Mutating a minibinder against a DUF3291 domain-containing protein

The target is a DUF3291 domain-containing protein: MARYHLAQVNIAKAKGPMDSAVMKGFVDQLDYINQLADNSPGFVWRLQTEEGDATDISVFDDELIIINMSVWQTYEDLKQYVYSGEHLSVLKQKKDWFDKLPGSHLALWWIPSDTIPTVEEGKQALESLDTQGPTEKSFTFARPYPAPELKSA

The starting binder is: MSSAEAFDYYFEELKRYVRESPRFRELVEALKEAAEGANQAEALREIRRIIERARAEYPDDEGVRAMAEFLEEFPDLSADEYWAFFMALLAQ

Predicted starting complex, target first:
């Protein structure tokens, strides 16, 4: 009975538009990648459009920047998903599709378990990480913070 | 060799060394702990430091050589991404 869930945001700069030849491999794998998450223990929610993915969501001045967000019941659930063998095989092709971004490109933060995050909250988590480094309000897998302390009912 | 082919090559080779060598498995566990530590820059420096020490201490160890080559081939991964790779090597 968790009072908090773990939100995750990541951004990446695509090497070209989603309908370009260079991005075809990524686009072809989106349904598989999203199904891996959807079927993982502890999965709660992911950012998506009516097409079932987040590729049409533009929230930065650069339209080549792709944002993904998801929510997980626990840190361990998300960790198991992100670093599974199946997900790792997708990670190996990342450098073929995406360019390195300056600054933070992945952030984690705790949210009340009866909520889902907004894209603005994800942007703010990345900005906090860039300016303050990891804190209890926004952190990384390398420097995790525990869920906020539960208060007695 | 594409990035994906290079990645697959190192992943399979390093997995084999983890299975066959308790010493190499211990090295990978130390690398995983380094990737879990402090901030990203410190984690990345510690990963490199561990490998440089292992190369000096075990210059003929093929697993150590292969790991050093992987880090040189994929130098731009974050600490979280290295952690994922090390964890996957240790699984099984």
């Amino acid at each position: 009975m968790a009072r908090y869930h773990l939100a995750q945001v990541n951004i990446a700069k695509a090497k070209g538009p989603m309908d370009s030849a260079v991005m075809k491999g990524f686009v072809d794998q989106l349904d598989y990648i999203n199904q891996l998450a959807d079927n993982s223990p502890g999965f709660v929610w992911r950012l998506q459009t009516e097409e079932g993915d987040a590729t049409d969501i533009s929230v930065f001045d650069d339209e080549l920047i792709i944002i993904n967000m998801s929510v997980w019941q626990t840190y361990e659930d998300l960790k198991q998903y992100v670093y599974s063998g199946e997900h790792l095989s997708v990670l190996k092709q990342k450098k073929d599709w995406f360019d390195k971004l300056p600054g933070s490109h992945l952030a984690l933060w705790w949210i009340p378990s009866d909520t889902i995050p907004t894209v603005e909250e994800g942007k703010q988590a990345l900005e906090s990480l860039d300016t303050q480094g990891p804190t209890e309000k926004s952190f990384t897998f390398a420097r995790p913070y525990p869920a906020p302390e539960l208060k007695s009912a | 060799m594409s990035s994906a082919e290079a990645f697959d090559y190192y992943f399979e080779e390093l997995k084999r060394y983890v299975r066959e060598s308790p010493r190499f498995r211990e090295l990978v566990e130390a690398l995983k702990e380094a990737a879990e530590g402090a901030n990203q820059a410190e984690a990345l420096r510690e990963i490199r430091r561990i490998i440089e020490r292992a190369r000096a201490e075990y210059p003929d160890d093929e697993g150590v050589r292969a790991m050093a080559e992987f880090l040189e081939e994929f130098p731009d991964l974050s600490a979280d991404e290295y952690w994922a790779f090390f964890m996957a090597l240790l699984a099984q």

Every structure and binding effect described here is a model's prediction, and none has been measured in an experiment.

1. What happens when the starting binder, our first reference, takes the mutations S3Q+E36Y+D80F? The modelled interaction gets weaker. This variant lengthens a small polar side chain in helix 1 and replaces acids in helices 2 and 5 with aromatic rings. Neither design can be placed reliably on the target, so contacts cannot explain the loss, and no single mutation can take the blame.

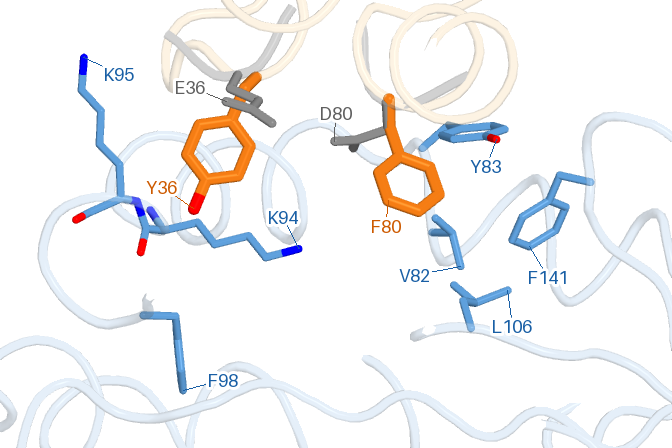
Binder D80F and E36Y near target Y83, K94, K95, F98 and F141, with the old binder laid onto the new pose, old side chains gray, new ones orange and target residues blue. Each close-up shows one of several predicted models, with close polar atoms joined by dashes; the discussion ignores those that don't recur across predictions.

2. How does N39T, in a binder loop, compare with the reference? The predicted interaction stays about the same, and the mutation is not kept. Threonine is polar like asparagine, but branches close to the backbone and carries a methyl group. With the binding position uncertain in both designs, neither side chain can be assigned a partner.

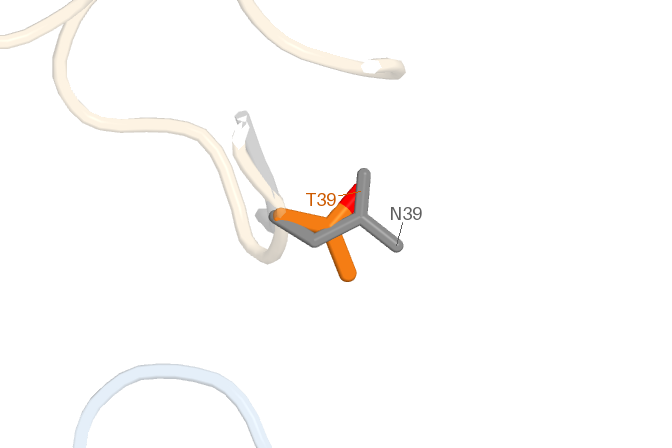
Binder N39T, with the old binder laid onto the new pose and no target residue near enough to draw.

3. What does G37F do in the same loop? It leaves the modelled interaction essentially unchanged, so the reference stands. Replacing glycine with phenylalanine restricts the backbone and adds a large hydrophobic surface, yet the binder still finds no definite place on the target.

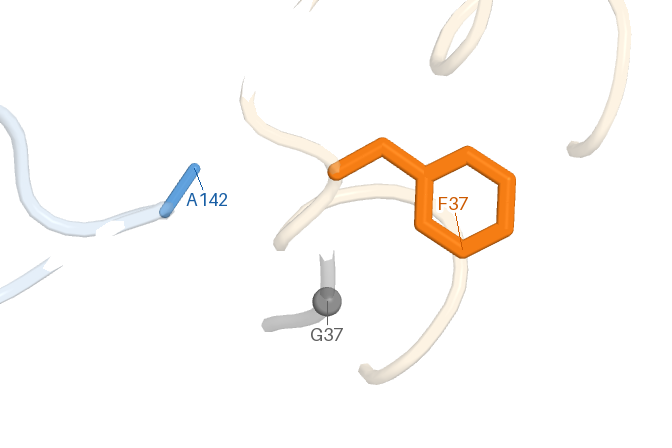
Binder G37F with target A142.

4. Suppose helix 1 takes S3W: which way does the prediction move? Toward a weaker interaction. A small side chain able to hydrogen-bond gives way to the bulkiest one available. Both this variant and the one containing S3Q fit a preference for something small here, although that is an inference with no trustworthy contacts behind it.

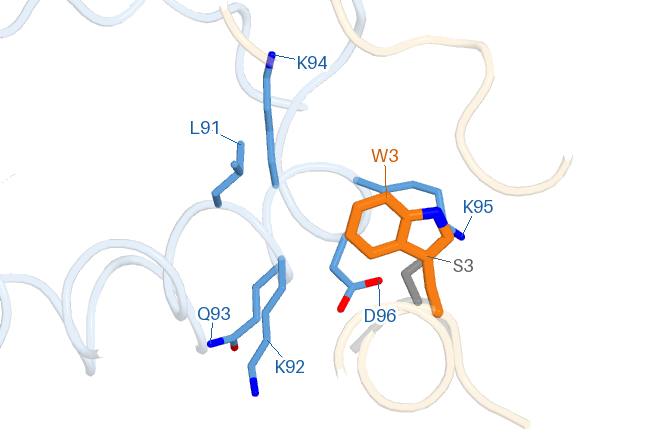
Binder S3W with the target stretch from L91 to D96.

5. What about F7K, one turn along that helix? The modelled interaction weakens. The binder gives up a hydrophobic ring for a flexible, positively charged chain. Either the missing ring or the added charge could be responsible, and the docking is too uncertain to tell them apart.

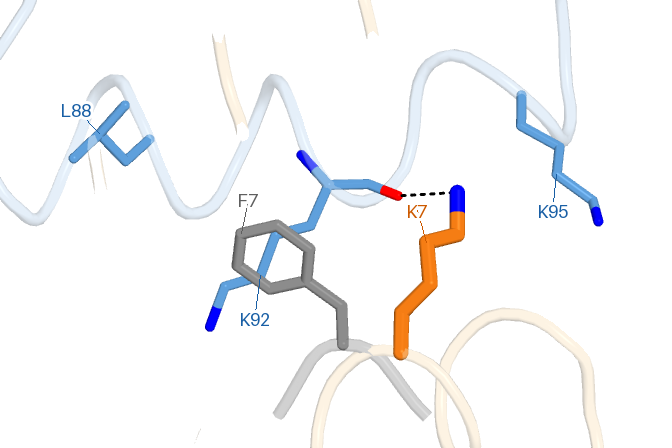
Binder F7K with target L88, K92 and K95.

6. How does the binder fare with F74A+E81L? Its predicted interaction is weaker than that of the reference. One mutation cuts a loop phenylalanine down to a methyl group, and the other turns an acid in helix 5 into a hydrophobic residue. No dependable binding arrangement emerges, and the cost cannot be divided between the two.

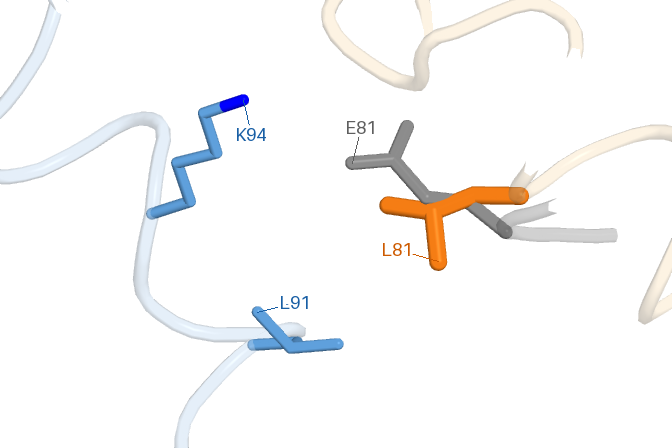
Binder E81L with target L91 and K94.

7. Does D8Y, in helix 1, change the prediction? Yes, the modelled interaction gets weaker. Tyrosine can still form a hydrogen bond, but it is much larger than aspartate and has no charge. The acid may be useful here, though neither complex is defined well enough to show its partner.

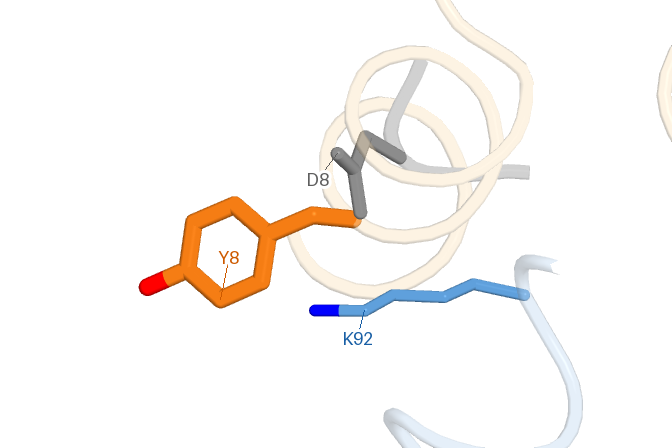
Binder D8Y with target K92.

8. What comes of D80N+E81S, side by side in helix 5? A weaker modelled interaction. Both positions remain polar, and asparagine nearly preserves the shape of aspartate, but two negative charges disappear. This suggests that polarity alone is not enough at one or both sites, though the binder's placement remains unresolved.

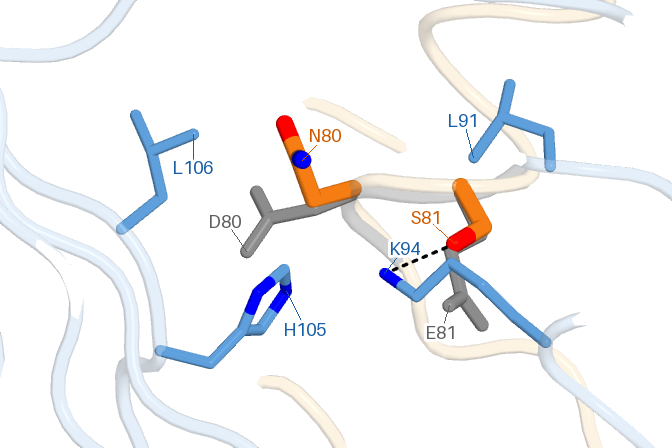
Binder D80N and E81S with target L91, K94, H105 and L106, the old binder laid onto the new pose.

9. And if helix 1 carries D8L? The predicted interaction weakens, again without a reliable docked structure. An aromatic and an aliphatic replacement have now given the same answer. Both remove the carboxylate, so the simplest inference is that binder position 8 benefits from a negative charge.

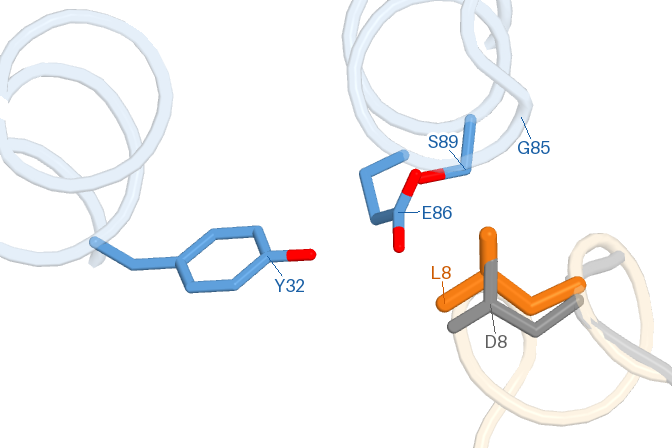
Binder D8L with target Y32, G85, E86 and S89, the old binder laid onto the new pose.

10. What does D80F do on its own? It weakens the modelled interaction. Separated from its companions in variant 1, this helix 5 mutation is unfavorable by itself, which does not mean the other two were harmless. There are no firm contacts to say why aspartate is preferred to the ring.

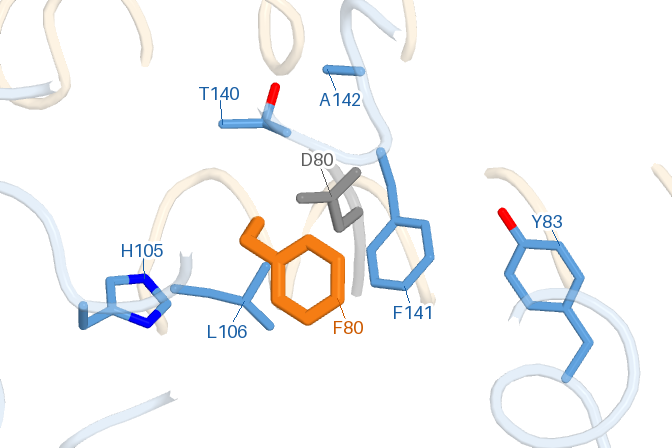
Binder D80F with target Y83, H105, L106, T140, F141 and A142.

11. Where does E36V, in helix 2, leave the binder? About where it was in predicted strength, so the starting design remains the reference. Exchanging this acid for a small, branched hydrophobic residue does not settle the binding position. It does suggest that the binder's negative charges are not all equally important.

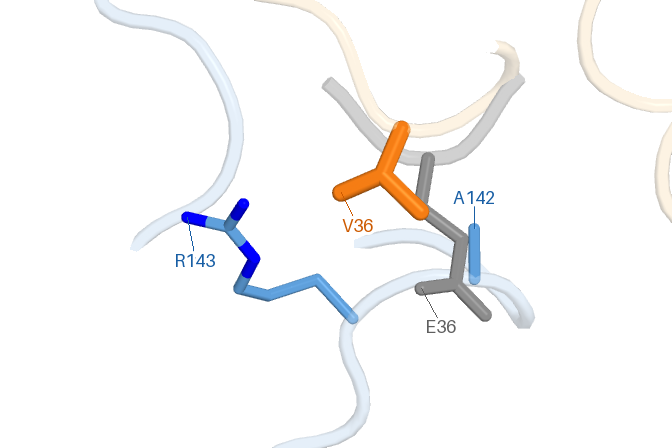
Binder E36V with target A142 and R143, the old binder laid onto the new pose.

12. What is the effect of D76V, in the loop between helices 4 and 5? The modelled interaction gets stronger, and this variant becomes the reference. Where the aspartate design had no clear placement, the valine now rests against target K94, K95 and D99. Those residues are charged, but lysine also has a long hydrocarbon stem that suits a nonpolar neighbor. Valine plausibly uses that surface, while also removing an acid that would sit close to target D99.

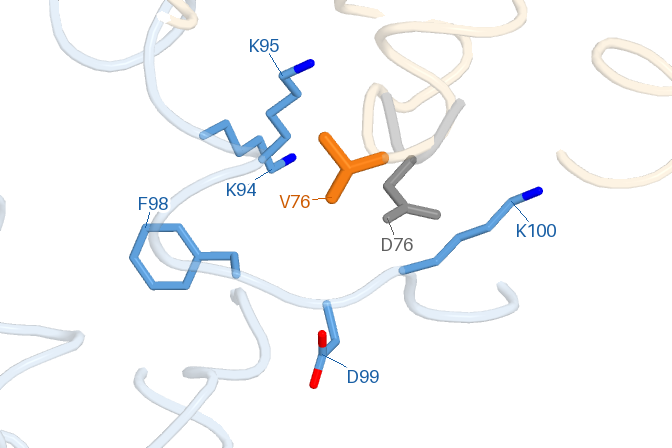
Binder D76V with target K94, K95, F98, D99 and K100, the old binder laid onto the new pose.

13. How does N39T behave with binder V76 in place? This time the predicted interaction strengthens, and the mutation is carried forward. The loop asparagine had no consistent partner, whereas threonine lies against target D130, and neighboring binder Q40 gains contact with target S104. The same mutation made little difference in variant 2, so its compact, branched shape probably helps only once the binder is seated with this loop near the target.

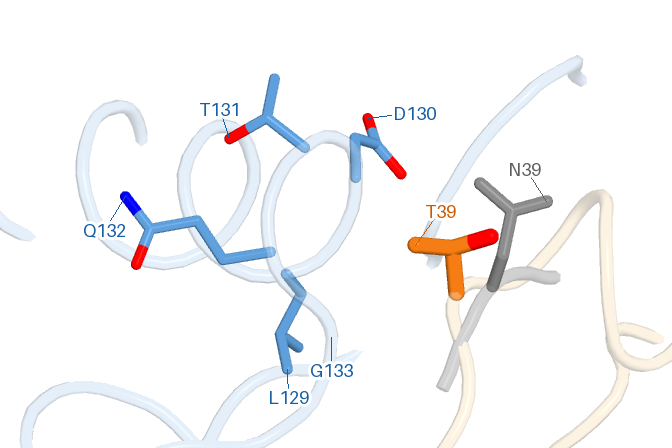
Binder N39T with the target stretch from L129 to G133.

14. What follows from P75G, next to binder V76? A stronger modelled interaction, and a new reference. Proline and glycine both only graze target K100, so the contact changes lie elsewhere. Binder S3 gains a hydrogen bond to target K95, while binder D8 loses its packing against target K92 and binder E73 loses a backbone hydrogen bond with target K95. A more flexible loop may let the binder settle differently, but this mixed exchange does not clearly explain the gain.

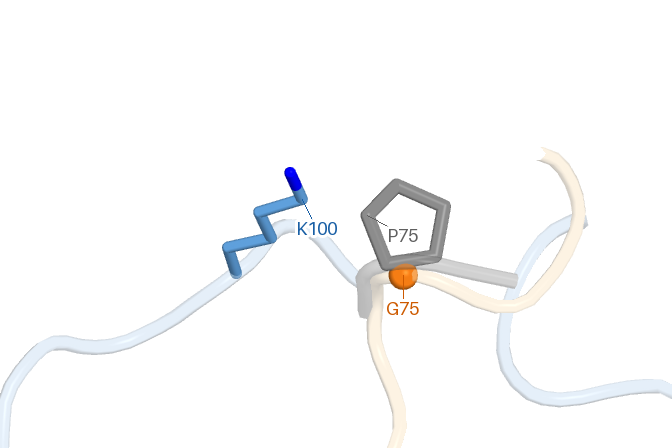
Binder P75G with target K100.

15. Does Q40S, in helix 3, make a difference? Very little: the modelled interaction holds level, and the reference keeps its glutamine. Both side chains touch target G103 and hydrogen-bond to its backbone. The shorter serine no longer reaches target S104, and binder D80 loses a hydrogen bond to the backbone of target A142. Those contacts appear dispensable in this setting.

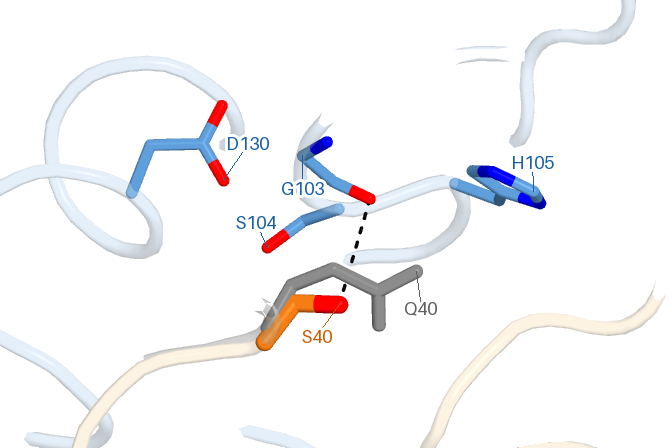
Binder Q40S with target G103, S104, H105 and D130.

16. How do the paired mutations R48E+W83H turn out? The predicted interaction gets stronger, and both enter the reference. Binder position 48, in helix 3, has no persistent target contact with either charge. In helix 5, tryptophan lay against target F141 and A142, and the smaller histidine retains only A142. Added contact therefore does not explain the result. A more negative binder may suit this lysine-rich site, or the smaller ring may fit more easily, but neither mutation is tested alone.

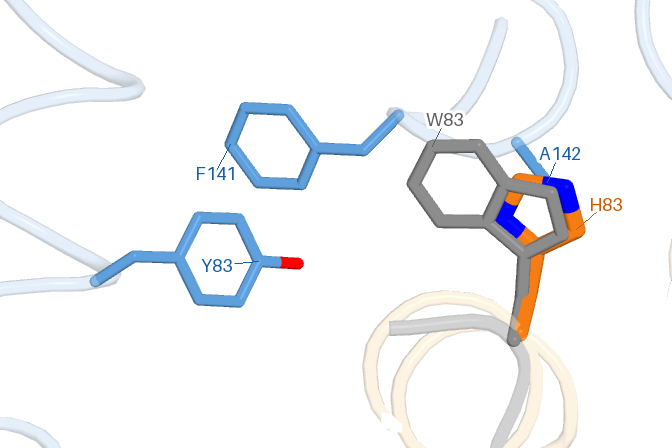
Binder W83H with target Y83, F141 and A142.

17. What if D8K reverses a charge in helix 1? The modelled interaction becomes far weaker, and the variant is dropped. In the reference, binder D8 forms a salt bridge with target K92, whereas the lysine finds no lasting partner. Farther away, binder D80 moves against target T140, losing its packing with F141 and its hydrogen bonds to the backbones of F141 and A142. Tyrosine and leucine also did poorly at binder position 8, consistent with a need for the acid, and lysine probably adds repulsion to that loss.

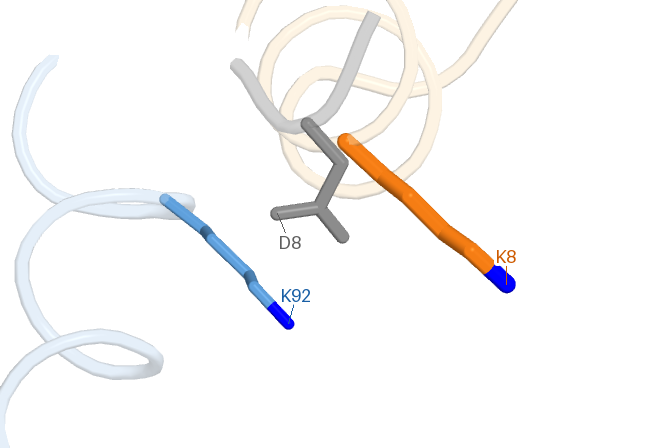
Binder D8K with target K92.

18. What is the result of A38G+Q40E+S78G? The modelled interaction strengthens, making this variant the reference. Binder loop position 38 only brushes target G133 and P134, before and after. In helix 3, glutamate keeps glutamine's contact with target G103 and S104 but loses the hydrogen bond to the G103 backbone. Binder loop residue S78 leaned on target H105, whereas glycine just skims K94, K100 and H105. Meanwhile, binder L77 gains a backbone hydrogen bond with target K100, and binder D80 leaves target F141 and A142 to nestle against H105 and hydrogen-bond to it. Added loop freedom may permit this rearrangement, but no one mutation can be credited.

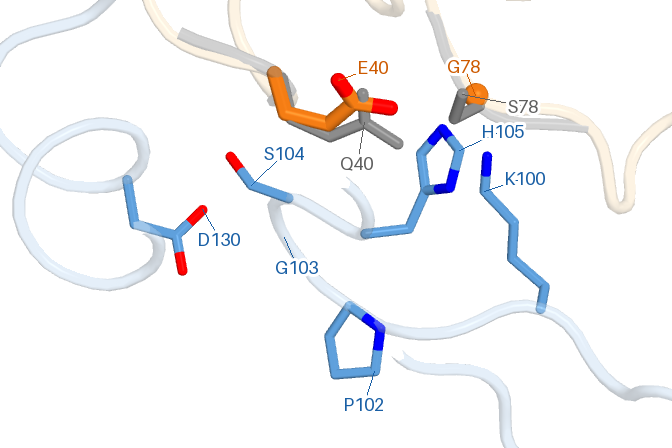
Binder Q40E and S78G with target K100, P102, G103, S104, H105 and D130.

The best design overall is variant 18, which carries A38G+N39T+Q40E+R48E+P75G+D76V+S78G+W83H. Its modelled interaction is far stronger than that of the starting binder, and its interface is predicted with confidence.

Its sequence is: MSSAEAFDYYFEELKRYVRESPRFRELVEALKEAAEGGTEAEALREIERIIERARAEYPDDEGVRAMAEFLEEFGVLGADEYHAFFMALLAQ

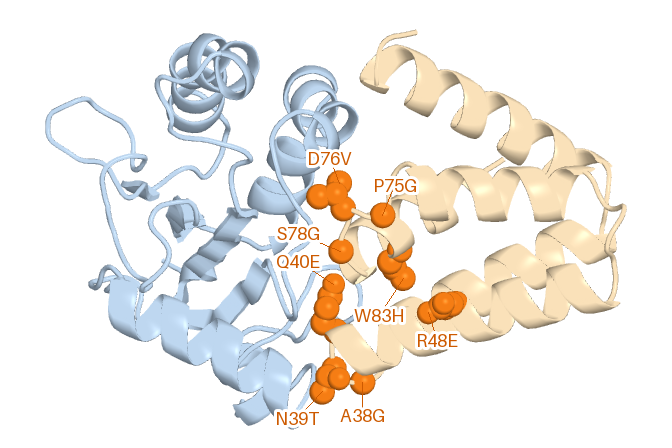
The whole final complex, with the target pale blue, the binder pale orange and the side chains that differ from the start shown as orange spheres.

So what does this target want from a binder? At the target's helical stretch from L91 to D96, the predictions favor acids for the lysine tips and hydrophobic groups for their stems and for L91. Binder D8, E73 and E81 form salt bridges with target K92, K95 and K94, respectively. Binder A4, F7, F74 and L77 supply nonpolar contact, and the small S3 hydrogen-bonds to target K95 and D96. A compact hydrophobic residue is favored at binder position 76, where valine meets target K94, K95, F98 and D99.

Around that patch, the predictions favor mostly polar side chains of modest size: binder T39 against target D130, binder E40 against target G103 and S104, binder D80 and E81 against target H105, and binder H83 against target A142. Binder A84 adds a small nonpolar contact with target Y83. Glycine is favored over proline at binder position 75, while the evidence for G38, E40, E48, G78 and H83 comes only from combined mutations.

Above all, the predictions argue against a positive charge at binder position 8. In the starting binder they also disfavor tyrosine or leucine there, tryptophan at 3, lysine at 7, phenylalanine at 80, and the pairs F74A+E81L and D80N+E81S. They favor keeping the interface acids and adding hydrophobic surface selectively, since no variant that introduces phenylalanine, tyrosine or tryptophan strengthens the modelled interaction.